Designing a nanobody against Bacillus cereus Mini-ribonuclease 3

The target is Mini-ribonuclease 3 from Bacillus cereus: MIDAKQLNSLALAYMGDAVYEQYIRYHLLQKGKVRPNQLHRLGTSFVSAKAQAKVVYHLLETAFLTEEEEAVLRRGRNANSGTVPKNTDVQTYRHSTAFEALIGYHHLLNNRERLDEIVYKAIAVLEEQEGGTSS

The starting nanobody, numbered sequentially along its chain: EVQLVESGGGLVQPGGSLRLSCAASGFDFSEYALHWVRQAPGKGLEWIGRINGSGRTNYAPSLKSLVTISRDNSKNTLYLQMNSLRAEDTATYYCVRGAVIFDELIDSHWGQGTTVTVSS

In silico complex, binder last:
């Protein structure tokens, strides 16, 4: 049994990366996207560090998250005191790690309803920005 | 085209009360959190608090007992009620839409501000 509250933020992000990707892949298949190049290209638009950082900004702009969840994000962002990948904006990388830590946190606690809520919000945010319907 | 317009500022005596308003347009008001921030003359910005779309509030600890933030989603209006005003509350008060990330407001949209002067 894994105690998510005792795991460091990088371990949470490690799990969250896989969990979020699973959600995105399922979402794309539900939408009828089955061509491998299309799946890869579209998947990247959801799972990239840049996409994940945009989601974090939106969640914070709407104060969608609880204080506990914001604390998880804070710890995940601060966990990047080590080496930042080359050619990646530091803030983008930190925010993407924070997002993945939040996903891993809820997954490992079996907070299934809240996890769905956050992921479907993320998908909605990214699809709305791509579709350009906000005007 | 996000627009935030503050009003209700003015001169008030110490110990008095004042309610500020912020009229919002150009976005889905009911979805976004809104913040109040103030700047006393010659000083830096001070975050007062925020309220999300459902009405959940968070306040700076030092101001928690002195202020109340509310919103009316049907009127696209944010409010700041201030009580027991002191000279140190003299400031320009701003309505802000943005994200508070790690004690910083980022990617933010600001109103023009409304000035409150507390003077005996």
């Amino acid at each position: 049994m894994i105690d998510a509250k005792q795991l460091n933020s990088l371990a949470l992000a490690y799990m969250g990366d896989a969990v979020y990707e699973q959600y995105i892949r399922y979402h794309l298949l539900q939408k009828g996207k089955v061509r491998p190049n299309q799946l890869h290209r579209l998947g990247t638009s959801f799972v990239s560090a840049k996409a994940q950082a945009k989601v974090v900004y939106h969640l914070l702009e709407t104060a969608f998250l609880t204080e506990e969840e914001e604390a998880v994000l804070r710890r995940g962002r601060n966990a990047n005191s080590g080496t930042v990948p080359k050619n990646t904006d530091v803030q983008t990388y930190r925010h993407s790690t924070a997002f993945e830590a939040l996903i891993g946190y809820h997954h490992l606690l079996n907070n299934r309803e809240r996890l769905d809520e956050i992921v479907y919000k993320a998908i909605a945010v990214l699809e709305e920005q791509e579709g350009g319907t906000s005007s | 085209e996000v627009q935030l317009v503050e009003s209700g500022g003015g001169l008030v005596q110490p110990g008095g009360s004042l309610r500020l308003s912020c009229a919002a347009s150009g976005f889905d008001f009911s979805e976004y959190a809104l913040h109040w921030v103030r700047q006393a003359p010659g000083k830096g910005l001070e975050w007062i608090g925020r309220i999300n779309g459902s009405g959940r509030t968070n306040y700076a600890p030092s101001l928690k007992s002195l202020v109340t933030i509310s919103r009316d989603n049907s009127k696209n209006t944010l409010y700041l009620q201030m009580n027991s005003l002191r000279a140190e509350d003299t400031a320009t008060y701003y309505c802000v839409r943005g994200a508070v990330i790690f004690d910083e407001l980022i990617d933010s949209h600001w109103g023009q501000g409304t000035t409150v002067t507390v003077s005996s």

All structures and outcomes here come from computational prediction, not from measurement.

What happens when the binder takes Y32N, R97P and D107R together? In CDR1, Y32 rests against target H58, E61 and T62. In CDR3, R97 forms a salt bridge with target E61, while D107 puts a like charge near it. The combination is predicted to be strongly deleterious, and the starting design remains the incumbent. No reliable binding pose emerges. Losing the aromatic packing and the salt bridge is a plausible cause, though the replacements cannot be separated here.

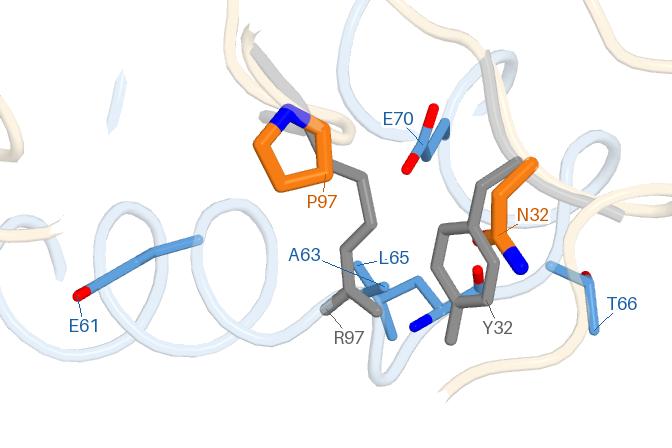
Y32N and R97P near target E61, A63, L65, T66 and E70, with the old binder laid onto the new pose and old side chains gray, new ones orange and target residues blue. Throughout, dashed lines are the polar contacts of just the one model drawn; the discussion ignores those that don't recur across predictions.

How does A99L fare in CDR3, where the binder's alanine lies against target L60 and E61? It is computed to be unfavorable and is dropped. The leucine finds no stable contact, and binder V100 takes over from I101 against target L60, suggesting that the extra bulk displaces the loop.

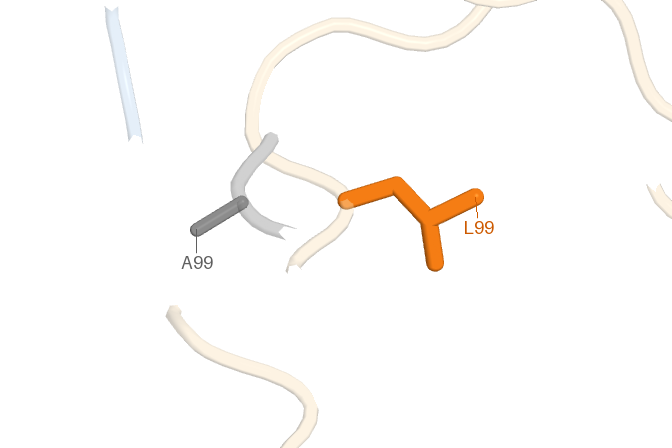
A99L, with the old binder laid onto the new pose and no target residue close enough to draw.

Does S108A matter, at a CDR3 serine with no lasting target contact? It is predicted to be neutral, and the incumbent stays. The alanine also has no steady partner, which probably explains the tolerance, although some contacts shift elsewhere.

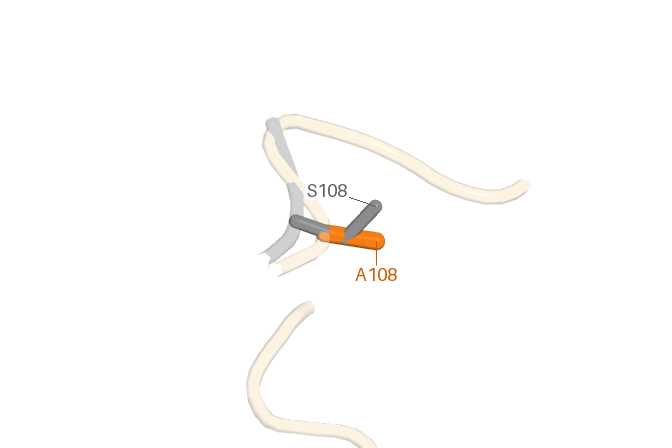
S108A, with no target residue close enough to draw.

What does Y32H do, exchanging the binder ring that meets target H58, E61 and T62 for another ring? The design is far less likely to bind, by the model, so Y32 stays. The binder can no longer be placed with confidence. This single replacement suggests that the smaller, more polar histidine cannot supply tyrosine's packing.

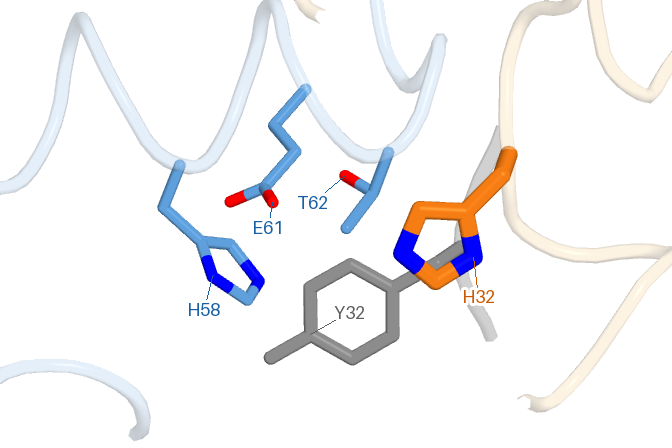
Y32H with target H58, E61 and T62.

What follows from A99Y, which puts a ring where the binder's methyl group meets target L60 and E61? It is computed to be highly unfavorable and is discarded. The pose becomes uncertain. Since leucine also does worse than alanine, this position probably has room only for a small side chain.

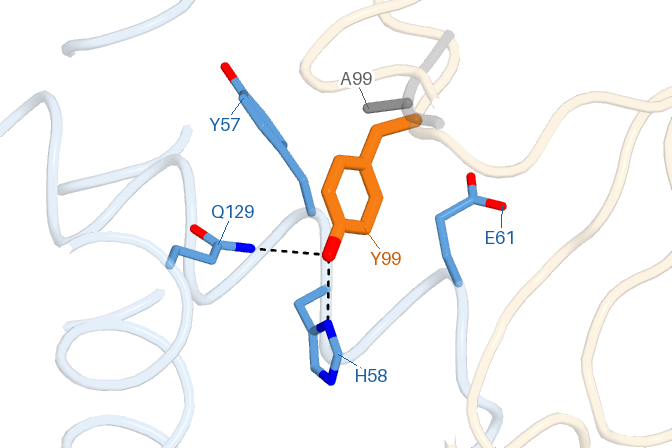
A99Y with target Y57, H58, E61 and Q129, the old binder laid onto the new pose.

How do I101L, I106L and D107E act together in CDR3? Binder I101 touches target L60, I106 touches target Y57, and D107 sits near the negative charge of target E61. The set is predicted to be beneficial and becomes the incumbent. L101 keeps target L60 and also reaches E70 and R74, L106 grazes target Y57, L60, R77 and H95, and E107 lies against target Y57. Leucine's different branching may fit these helices better, and the longer acid may ease the repulsion, but no single replacement can be credited.

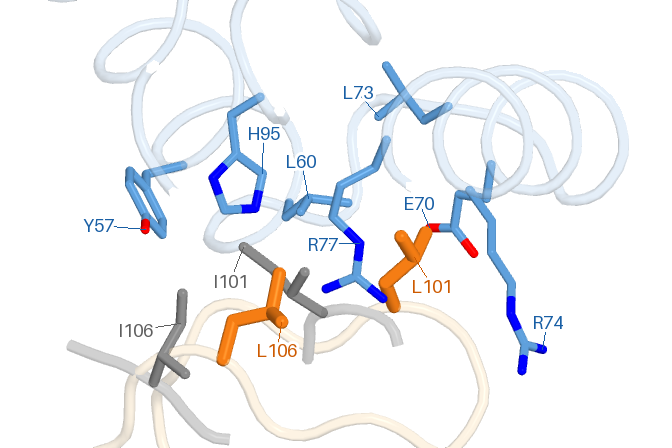
I101L and I106L with target Y57, L60, E70, L73, R74, R77 and H95.

What is the effect of N58K, at a CDR2 asparagine that hydrogen-bonds to target E67? The design is about as likely to bind as the incumbent, by the model, and is not kept. K58 forms a salt bridge with target E67, but binder R50 loses its own with target E70. These and other shifts may cancel out.

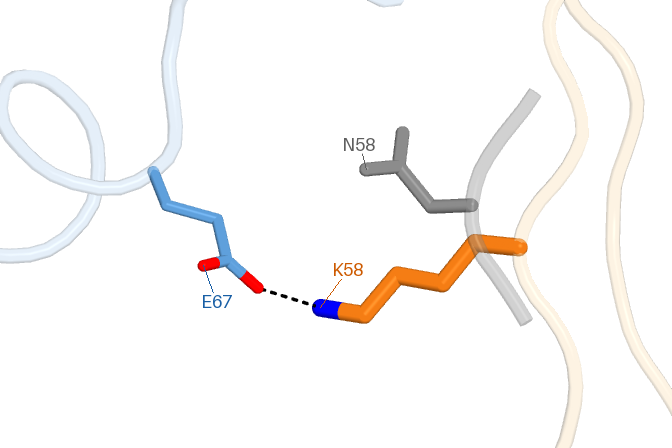
N58K with target E67.

What about R56T, where the CDR2 arginine hydrogen-bonds to the target backbone at A63 and L65? The replacement is predicted to be neutral, leaving the incumbent in place. T56 makes no persistent contact, while binder L101 gains target L73 and binder E104 pairs with target R74. Either the lost bonds contribute little or the new contacts compensate.

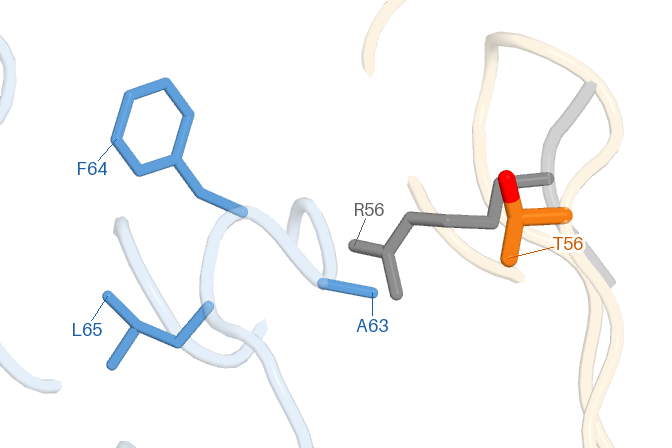
R56T with target A63, F64 and L65.

What if R56T and N58K are combined with S54D in CDR2 and V100Y in CDR3? In the incumbent, R56 bonds to the backbone of target A63 and L65, N58 bonds to target E67, S54 has no steady partner, and V100 brushes target L60. Together they are computed to be favorable, and all four are carried forward. D54, T56 and K58 hold no stable contacts, and Y100 still only brushes target L60. Elsewhere, binder Y32, L101 and L106 gain packing against target T62, L73 and R77, respectively. The benefit may therefore be indirect, through a change in how the binder sits.

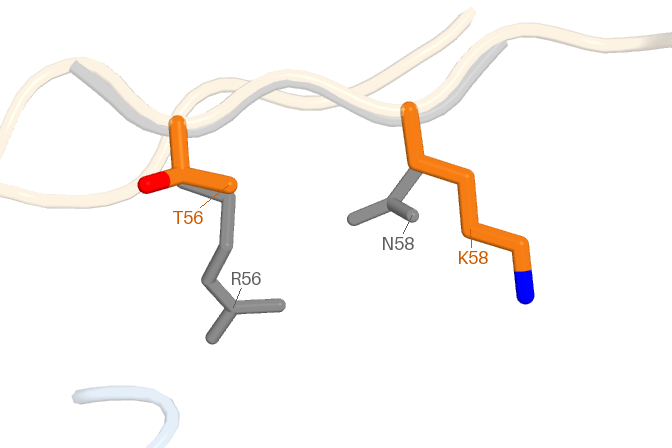
R56T and N58K, with the old binder laid onto the new pose and no target residue close enough to draw.

How does the design respond to L105F, at a CDR3 leucine without a steady target contact? It is more likely to bind, by the model, and becomes the incumbent. F105 has no steady partner either, so the contacts do not explain the gain.

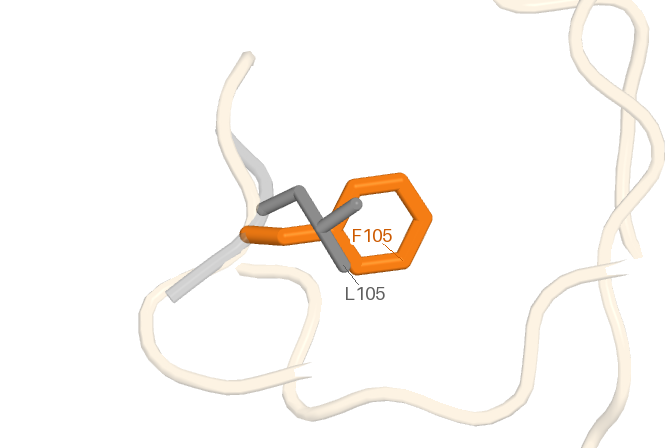
L105F, with no target residue close enough to draw.

What comes of making D54G, Y100L, F102G and F105L at once? Binder F102 rests on target R74, Y100 lightly touches target L60, and binder D54 and F105 have no lasting contacts. The set is predicted to be severely deleterious and is rejected. G102 scarcely reaches target R74, and the other new residues hold no contacts. Undoing L105F probably contributes, and two new glycines may loosen the loops, but the cause is not isolated.

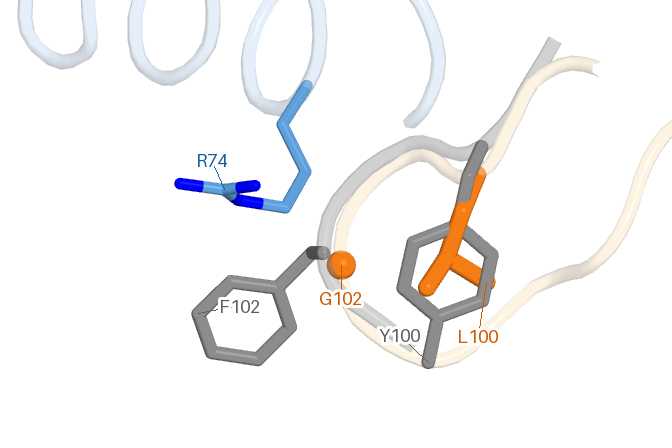
F102G and Y100L with target R74.

And if F102G comes with D28T, Y100K and E107L? Binder D28, in CDR1, has no regular partner, while Y100 skims target L60, F102 meets target R74 and E107 meets target Y57. This combination is predicted to be neutral, so the incumbent stands. L107 keeps the contact with target Y57, K100 and G102 only skim target L60 and R74, and T28 stays unengaged. The ring at binder position 102 thus seems dispensable in this setting, which argues against blaming it alone for the previous result.

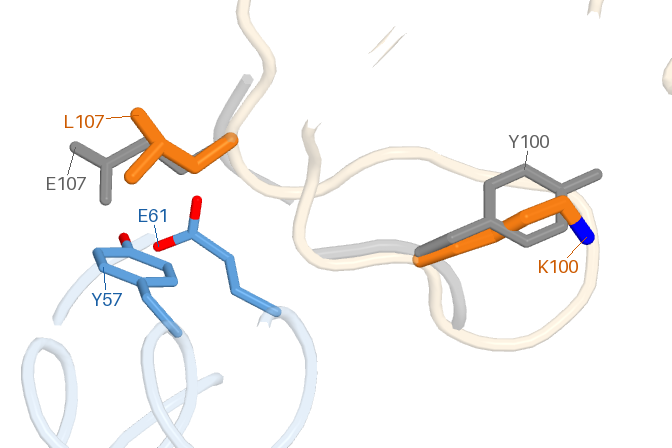
E107L and Y100K with target Y57 and E61.

What does L106D do, where the binder's leucine now nestles among target Y57, L60, R77 and H95? It is computed to be very unfavorable, and L106 is retained. The aspartate forms a salt bridge with target R77 and a hydrogen bond with target H95, and still touches Y57, but it loses L60. The likely lesson is that new polar bonds need not repay the cost of giving up hydrophobic packing and stripping water from a charge.

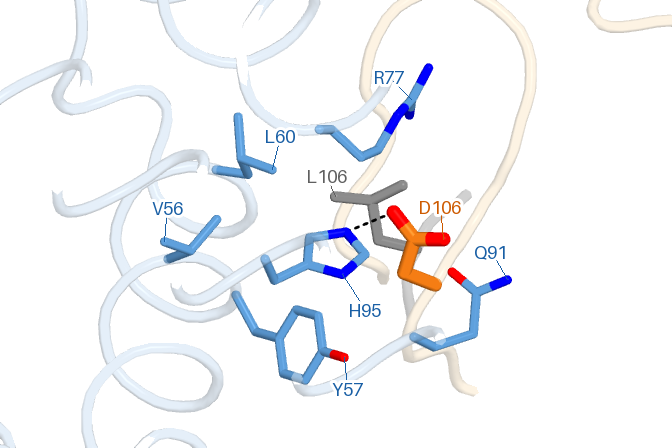
L106D with target V56, Y57, L60, R77, Q91 and H95.

How does E31A fare, shortening a CDR1 side chain that leans on target T62? Binding is about equally likely, by the model, and the incumbent is unchanged. A31 makes only glancing contact with target T62, so the glutamate's charge and length appear to add little.

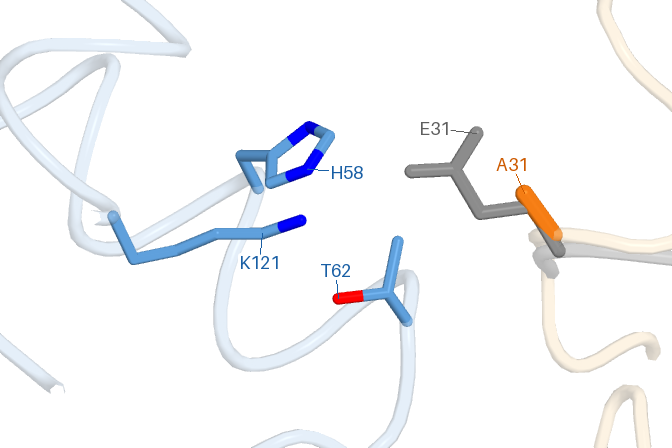
E31A with target H58, T62 and K121.

What results from R97N, G98R and L101N in CDR3? Binder R97 pairs with target E61, G98 just reaches target L60 and E61, and L101 sits against target L60, E70, L73 and R74. The trial is predicted to be strongly deleterious, and its replacements are dropped. No dependable pose is found. Removing the salt bridge, crowding the glycine site and making a hydrophobic contact polar could each contribute.

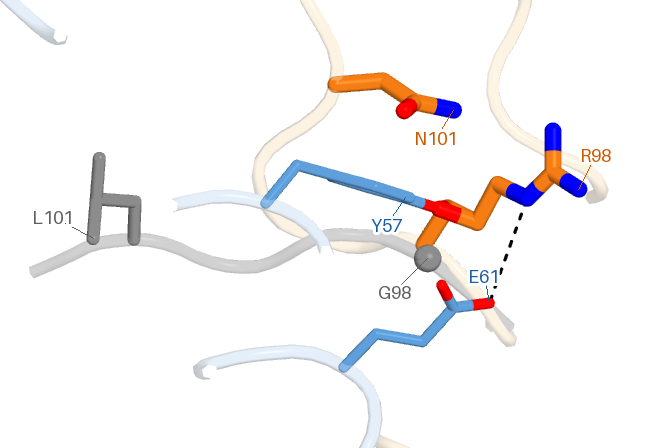
L101N and G98R with target Y57 and E61, the old binder laid onto the new pose.

The best design overall carries S54D, R56T, N58K, V100Y, I101L, L105F, I106L and D107E, and by the model it is far more likely to bind than the starting nanobody.

Its sequence is: EVQLVESGGGLVQPGGSLRLSCAASGFDFSEYALHWVRQAPGKGLEWIGRINGDGTTKYAPSLKSLVTISRDNSKNTLYLQMNSLRAEDTATYYCVRGAYLFDEFLESHWGQGTTVTVSS

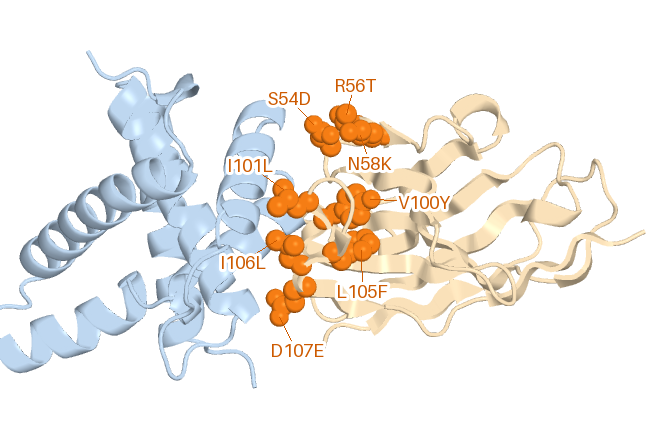
The whole final complex, with the target pale blue, the binder pale orange and side chains that differ from the start as orange spheres.

Against this target, the predictions favor hydrophobic CDR3 side chains laid along the helices. Binder L101 covers target L60, E70, L73 and R74, binder L106 covers target Y57, L60, R77 and H95, and a small alanine at binder position 99 fits against target Y57 and L60. Around target E61, they favor keeping the binder's Y32 ring, along with its A33 backbone hydrogen bond and R97 salt bridge, though of these only Y32 is tested alone. They also prefer phenylalanine to leucine at binder position 105, for reasons the contacts do not reveal.

Binder positions 31, 56, 58 and 108 appear tolerant of the replacements tried. The predictions disfavor bulk at binder position 99, histidine at 32 and a negative charge at 106, even when that charge gains a salt bridge.